Side-chain swaps in an antibody Fv modelled against a Lachnospiraceae DnaJ

This site on the molecular chaperone DnaJ from Lachnospiraceae poses a problem of mixed charge. Its strands and loops are rich in lysine, but acidic D21 and D71 lie among the basic residues, as do the hydrophobic surfaces of F69, A99 and Y100. All structures and binding effects described here are predicted, not measured.

Target sequence: MHIDVETKFEVGQEVFLIKKDRKVIENKEKCKICNGEGHIVFKGYTMSCPECEGSKYICVDSNIVDNYFTDKKPHTITSIGIKTTAKESKLTYMIDGKAYERKKVNENEIFATREEAENRCNELNKEVKGNGNR

Starting Fv: VH: QVQLQESGPELVKPGASVKISCKASGYTFTDYDLSWVKQSNGKSLEWIGIIDPKEGQTNYNQKFKGKATLTVDQASSTAYMQLNSLTSEDSAVYYCVRGRDSFSGLDYWGQGTTLTVSS VL: DIVLTQSPSSIYASLGERVTLTCKASQDIDWELNWFQQKPGKSPKTLIYRDDVLNDGVPSRFSGGGSGQDYSLTISSLEFEDIGIYYCLQDDEAPFTFGGGTRLEIK

A model of the two together, with the target as the first chain:
Amino acid sequence: MHIDVETKFEVGQEVFLIKKDRKVIENKEKCKICNGEGHIVFKGYTMSCPECEGSKYICVDSNIVDNYFTDKKPHTITSIGIKTTAKESKLTYMIDGKAYERKKVNENEIFATREEAENRCNELNKEVKGNGNR
Amino acid sequence: QVQLQESGPELVKPGASVKISCKASGYTFTDYDLSWVKQSNGKSLEWIGIIDPKEGQTNYNQKFKGKATLTVDQASSTAYMQLNSLTSEDSAVYYCVRGRDSFSGLDYWGQGTTLTVSS
Amino acid sequence: DIVLTQSPSSIYASLGERVTLTCKASQDIDWELNWFQQKPGKSPKTLIYRDDVLNDGVPSRFSGGGSGQDYSLTISSLEFEDIGIYYCLQDDEAPFTFGGGTRLEIK
Repeated sequence: MHIDVETKFEVGQEVFLIKKDRKVIENKEKCKICNGEGHIVFKGYTMSCPECEGSKYICVDSNIVDNYFTDKKPHTITSIGIKTTAKESKLTYMIDGKAYERKKVNENEIFATREEAENRCNELNKEVKGNGNR
Repeated sequence: QVQLQESGPELVKPGASVKISCKASGYTFTDYDLSWVKQSNGKSLEWIGIIDPKEGQTNYNQKFKGKATLTVDQASSTAYMQLNSLTSEDSAVYYCVRGRDSFSGLDYWGQGTTLTVSS
Repeated sequence: DIVLTQSPSSIYASLGERVTLTCKASQDIDWELNWFQQKPGKSPKTLIYRDDVLNDGVPSRFSGGGSGQDYSLTISSLEFEDIGIYYCLQDDEAPFTFGGGTRLEIK
């Protein structure tokens, strides 16, 4: 069987990976038990505040904010897989992984140049900022 | 609030196996990797390995291949580390540690599991 | 394996002082450097990941910075609660490796 497939990226090509960092933004209030001191004085003894355990604050609610960024170093595509069904062929890209020998990535997460990756991160971060107003 | 709750202390005999659990809460379990770290004598730190709970992919420090096996149960949001053929050198505190965003950052530590291997 | 060398091994400093800890890697680690604090008998607490990103709930007096092989952690004004041992950790390349630690004490 002969299969011709055109791919957006090639094995051995350097690509730039975008990633998502999910920050939890906590709304904090001063701990009322220790009045923000982190400790209490009880009958002449100083001890860690039993409520905030020294943190001086209590989290009253939180929000999740996504931040997209790109790795500083490029990655190398190590293999391209093809899964073919009756309806379609789907491409799977593998890159050299930092923590793993090979890591599967989606095509929309990798870019041929740093500039393209950074521009995409800026677009995604703009969407988060515009939607994340509170 | 992100929490990693490890199983309690273990006292075991040489040659036995142990399975340490790490139950995650406060975040989507499959969105973050988990690493395991050994701390000996309250200071020496060694990375044991990492697991991607979504894909099941693992990578081990060569020093721990054959010693440690990492698994997850997505349904219970729990990671496991099995340590085999225990010796006194395996006595340590073991931490599970969350990897921030699959590829980078180790941001939240479990409370640690003390393992004592004694005859 | 990437070797991380922390210096100094110990710091004795006064409350309110600016304190800087360093971590040198044996190769370029692309800002994949974490800092964490461990107090006696406690589990570690990550302060900074990815070189300069402050972890959730960490006071703004902590900051990180660096590039290539050279990274630092700065405490702008030392507080009593900052006593402990500080470790760096690279997660650029497996196996992930740790520095030997810097002990911080208050005079």

Numbering is sequential along each chain. Binder residues carry the prefix VH or VL, and unprefixed residues belong to the target. Each variant is built on and compared with the template, the best design up to that point.

The first variant is VH Q57R + VL E93K. VH Q57, in CDR-H2, lies against Y100 and hydrogen-bonds to the R102 backbone; VL E93, in CDR-L3, has no stable partner. Provided both swaps are present, the binder's hold is predicted to tighten, and this becomes the template. The arginine stays against Y100, the lysine only grazes K98, and VL D51 and VL D52 gain salt bridges to K72. The benefit may be indirect, and neither swap is isolated.

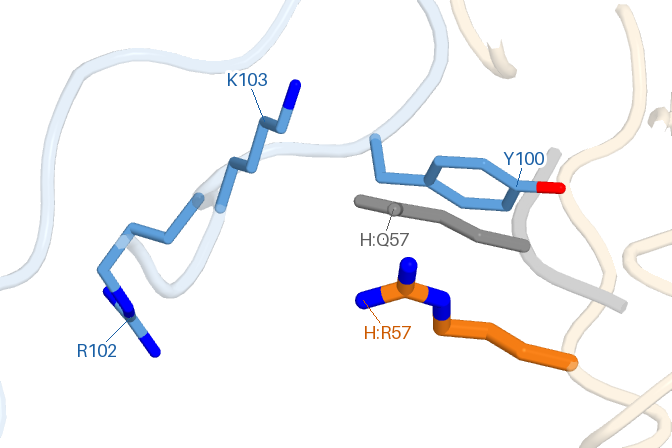
VH Q57R beside Y100, R102 and K103, with the old side chain gray, the new one orange and target residues blue. These views use one predicted model apiece and draw its polar contacts as dashes; the text goes by what most predictions agree on, which may be fewer bonds.

VL W31Y + VL E32Q alters CDR-L1, where the tryptophan rests on K72 and the glutamate pairs with K98 close to D71. If these swaps are introduced, predicted binding stays about the same. Tyrosine keeps the K72 contact, while glutamine only brushes D71 and K98. Removing the charge plausibly trades a lost attraction for relief from repulsion.

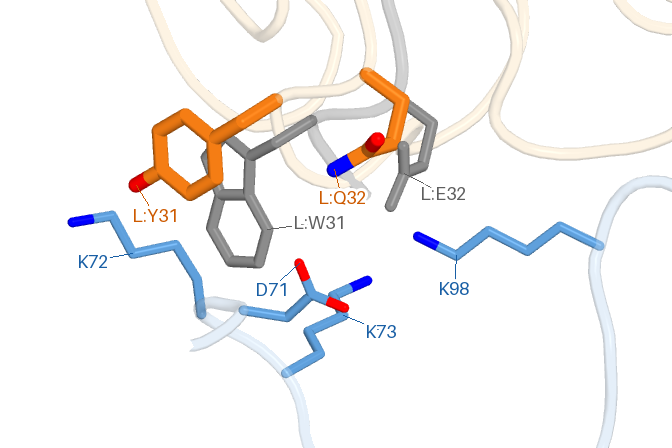
VL W31Y and VL E32Q with D71, K72, K73 and K98.

VH S104F + VH G105P changes a CDR-H3 serine that skims K19 and K98 and a glycine with no steady contact. The result is likely on par with the template in computed binding. Phenylalanine settles against K19 and F69, but VL A94 loses its backbone hydrogen bond to K98, perhaps cancelling the gain.

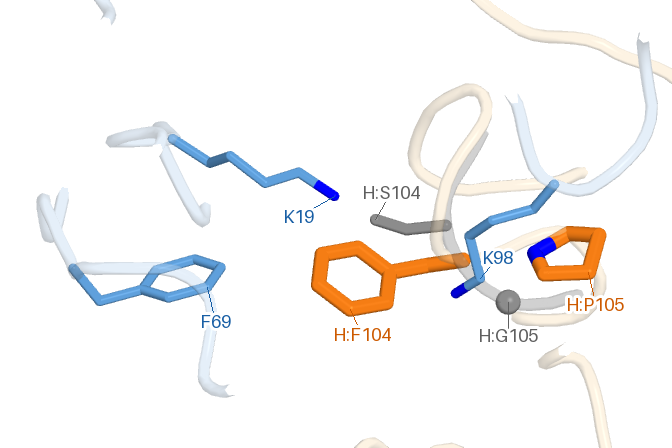
VH S104F and VH G105P with K19, F69 and K98.

VL D52N + VL D56P removes CDR-L2 aspartates that pair with K72 and K23, respectively; the second also contacts V24 and its backbone. Binding-wise, the variant is predicted to be severely impaired. No reliable pose emerges, so lost charge pairing and proline's backbone constraint are only possible causes.

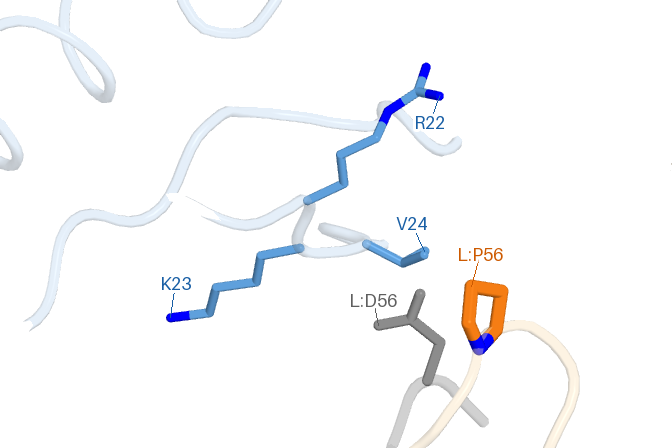
VL D56P with R22, K23 and V24.

The next variant is VH S104Q + VL D51Q + VL D56M + VL K93Q. The aspartates pair with K72 and K23, while the serine and lysine make only glancing contacts. Predicted affinity goes down sharply. The pose shifts, VL Q51 has no partner, and VL M56 lies against I64. Both replacements of VL D56 thus accompany large losses, suggesting that its link to K23 and V24 matters, although neither is tested alone.

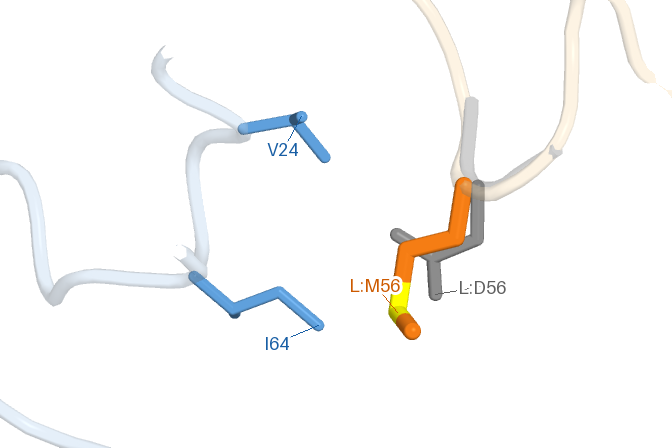
VL D56M with V24 and I64, the old binder superposed on the new pose.

VH Y32W + VL D92P replaces a CDR-H1 tyrosine that grazes R22 and a CDR-L3 aspartate paired with K73. With these swaps, modelled binding weakens greatly. The tryptophan finds no partner and the proline merely brushes K98. Losing the K73 salt bridge is a plausible cause, as is distortion of the loop.

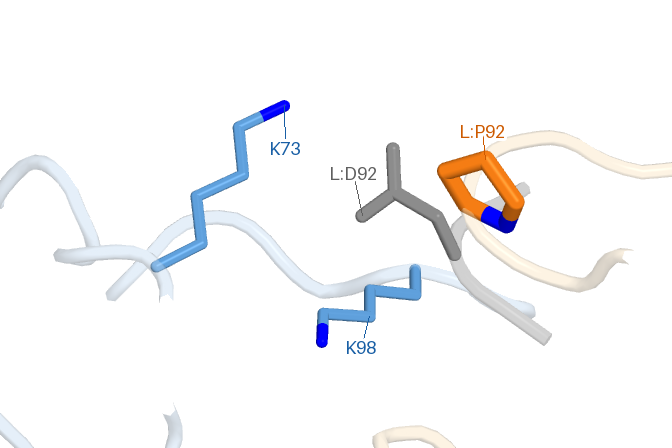
VL D92P with K73 and K98.

In VH R100N + VL A94W, the original CDR-H3 arginine pairs with D21 and bonds to the R22 backbone. The alanine touches A99 and shares a backbone hydrogen bond with K98. Provided both swaps are present, the hold is expected to loosen drastically. No dependable pose is found. Tryptophan may be too bulky for this close backbone approach, though the arginine's loss could contribute.

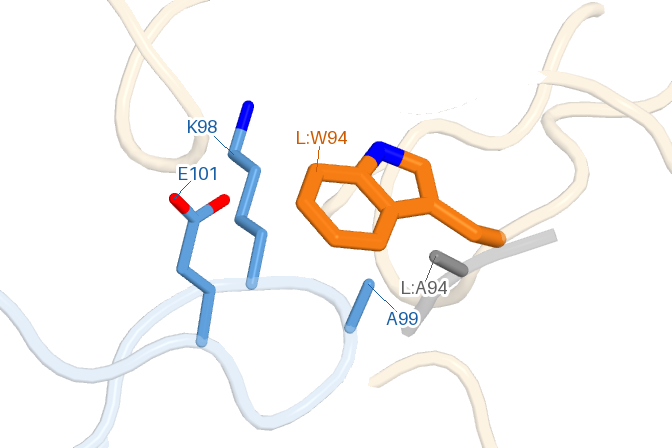
VL A94W with K98, A99 and E101.

VH F103Q + VL R50V removes a CDR-H3 ring lying against Y100 and K103, and a CDR-L2 arginine that contacts F69 and bonds through its backbone to K72. If the pair is introduced, predicted binding becomes far weaker. The complex cannot be placed with confidence. A short, branched valine may fail to reach F69, but the two effects are inseparable.

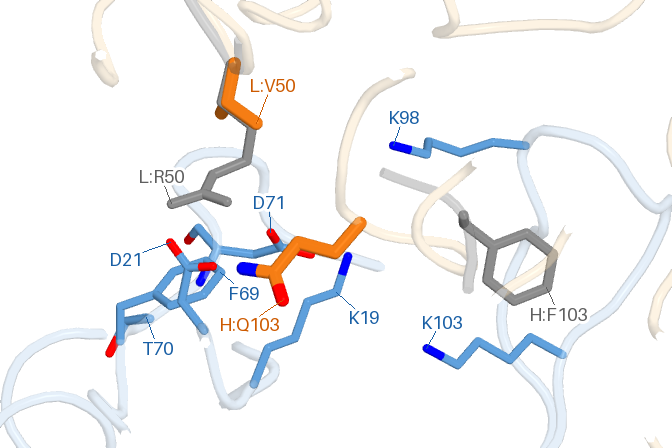
VH F103Q and VL R50V superposed on the earlier pose, with K19, D21, F69, T70, D71, K98 and K103.

VH F103L + VL Y49F changes the same ring and a framework tyrosine that hydrogen-bonds to D21 and K23. This is likely a poorer binder than the template, by prediction. Leucine contacts F69 instead, and VL F49 only skims D21. Without its hydroxyl, that ring cannot make the hydrogen bonds, which may explain the loss.

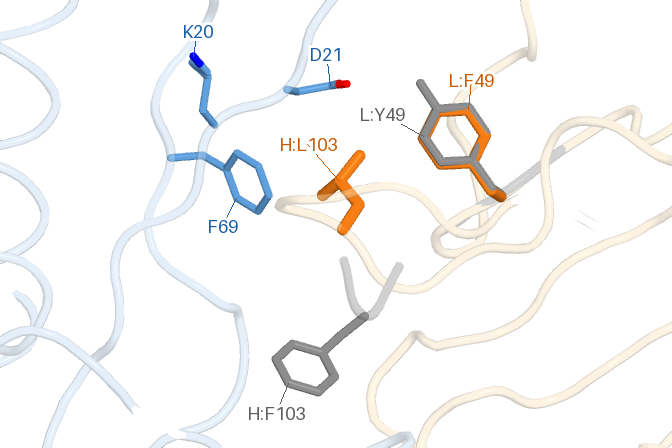
VH F103L and VL Y49F with K20, D21 and F69, the old binder superposed on the new pose.

VH S102E + VH F103S + VL W31D + VL N55M replaces the rings resting on Y100 and K103 and on K72, plus a serine without stable contacts and an asparagine grazing K23. Binding-wise, the variant is predicted to be improved, and it becomes the template. VL D31 now pairs with K72, which VL D51 and VL D52 release. VH E102 lightly touches K19, K20, F69 and K103, VH S103 brushes K20 and D21, and VL M55 has no partner. Added acids plausibly suit these lysines, though no swap earns individual credit. The VH F103 ring appears dispensable in this setting.

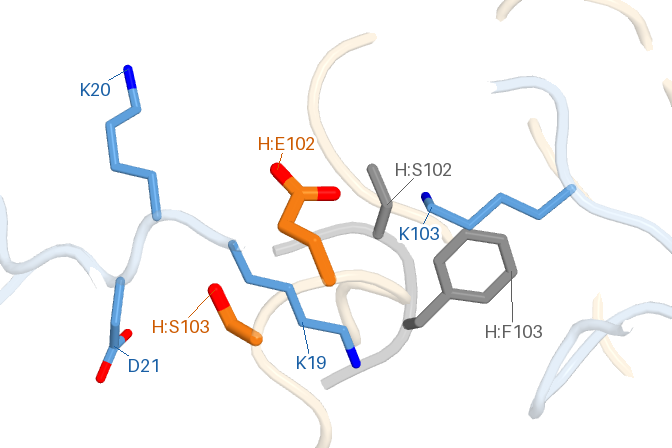
VH S102E and VH F103S with K19, K20, D21 and K103, the old binder superposed on the new pose.

VH N59G + VH S103N + VL D31G + VL Y49V follows. The CDR-H2 asparagine bonds to the A99 backbone and touches Y100, the serine brushes K20 and D21, the aspartate pairs with K72, and the tyrosine bonds to D21. Predicted affinity falls steeply. The pose moves, and VH N103 reaches D71 and K98, but the other new residues make little or no contact. Lost polar anchors probably outweigh the addition.

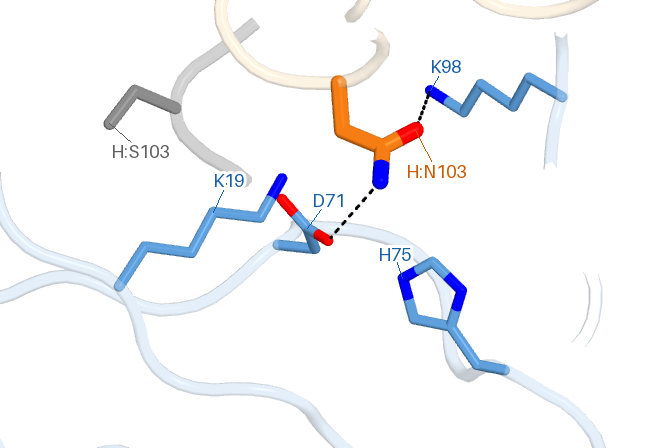
VH S103N with K19, D71, H75 and K98, the old binder superposed on the new pose.

In VL D30Y + VL V53I, the original CDR-L1 aspartate bonds to the K72 and K73 backbone and pairs with K98, but lies near D71; the valine grazes D21. With these swaps, modelled binding improves, and the variant becomes the template. Tyrosine lies against K72 and K73, while isoleucine lightly touches D21 and K23. The ring may suit the lysines' hydrocarbon stems while removing repulsion from D71, although the swaps are not separated.

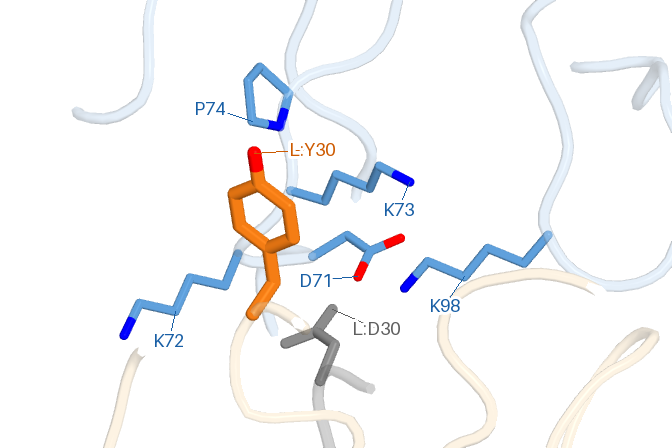
VL D30Y with D71, K72, K73, P74 and K98.

VH T58M + VL L54T changes a CDR-H2 threonine that skims Y100 and a CDR-L2 leucine whose backbone bonds to K23. Provided both are present, the predicted hold is about unchanged. Methionine still only skims Y100, and VL T54 has no steady contact, suggesting that the backbone bond contributes little.

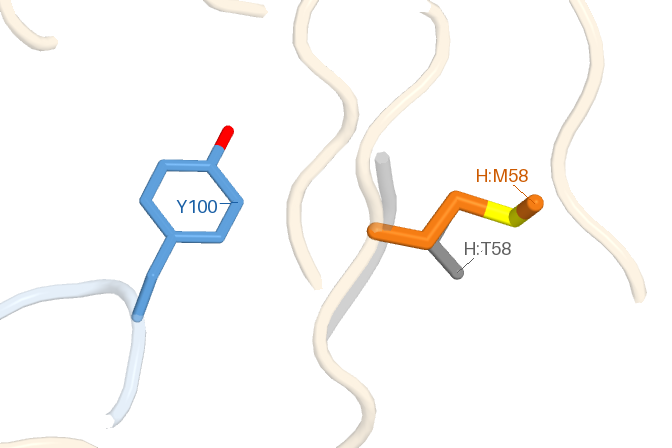
VH T58M beside Y100.

VH R100T + VH D101N removes the arginine paired with D21 and an aspartate brushing K19, K20 and F69. If these swaps are introduced, computed binding stays roughly level. Neither new residue keeps a stable contact. This salt bridge seems dispensable here, which casts more suspicion on VL A94W in the earlier pairing, although the template and replacement differ.

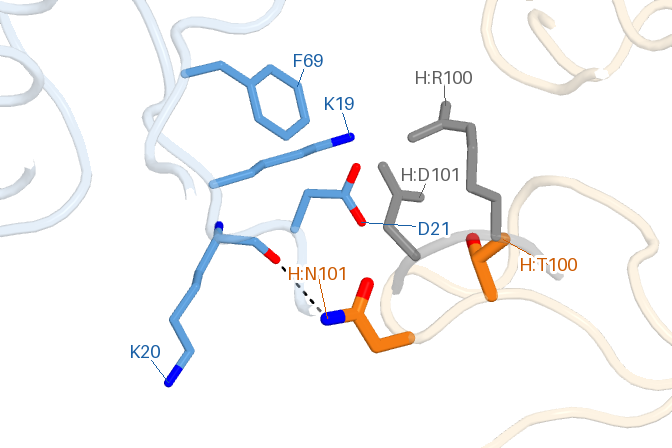
VH R100T and VH D101N with K19, K20, D21 and F69.

VH S104Y + VL F96S changes a serine grazing K19 and a CDR-L3 ring resting on A99. The variant is predicted to be on par with the template. Tyrosine contacts K19 and F69, and neighbouring residues gain hydrogen bonds, but the ring's A99 contact disappears. Gains and losses may balance.

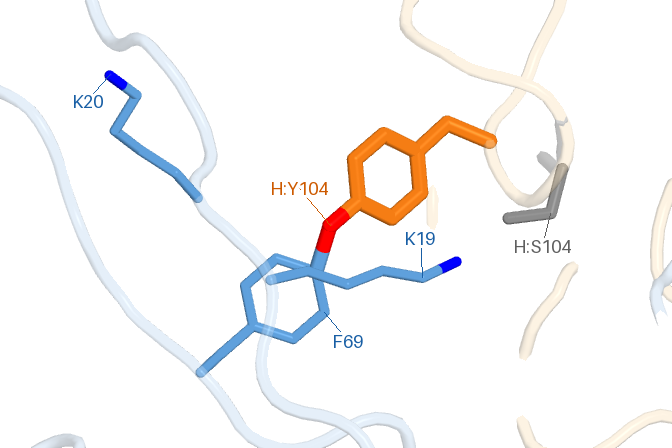
VH S104Y with K19, K20 and F69.

The best design overall is therefore the template that acquired VL D30Y + VL V53I, also carrying VH Q57R + VH S102E + VH F103S + VL W31D + VL N55M + VL E93K. It is predicted to bind far better than the starting Fv, with moderate confidence in the interface.

Final Fv: VH: QVQLQESGPELVKPGASVKISCKASGYTFTDYDLSWVKQSNGKSLEWIGIIDPKEGRTNYNQKFKGKATLTVDQASSTAYMQLNSLTSEDSAVYYCVRGRDESSGLDYWGQGTTLTVSS VL: DIVLTQSPSSIYASLGERVTLTCKASQDIYDELNWFQQKPGKSPKTLIYRDDILMDGVPSRFSGGGSGQDYSLTISSLEFEDIGIYYCLQDDKAPFTFGGGTRLEIK

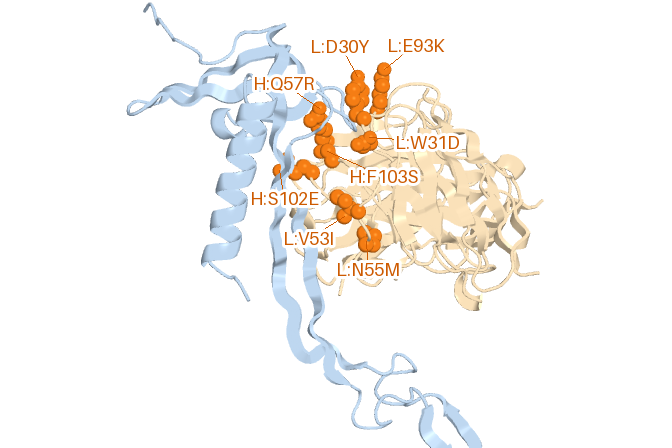
The final complex, with the target pale blue, the binder pale orange and side chains that differ from the start as orange spheres.

The predictions favor a binder that encloses A99 and Y100 with hydrophobic contacts and hydrogen bonds, supplied by VH D33, VH I50, VH D52, VH R57 and VH N59, with a small VL A94 against the K98 backbone. They favor acids facing lysines: VL D31 at K72, VL D92 at K73 and VH E102 at K103, with VL D56 retained for its earlier pairing with K23. Near acidic D71, they favor a neutral ring at VL 30 lying along K72 and K73. D21 appears best served by the hydroxyl of VL Y49 and the charge of VL R50, which also contacts F69.

The predictions disfavor proline at VL 56 or VL 92, bulk at VL 94, and stripping several polar anchors together, while an aromatic ring at VH 104 brings no evident net gain. Because every variant combines swaps, these preferences for individual positions remain inferences.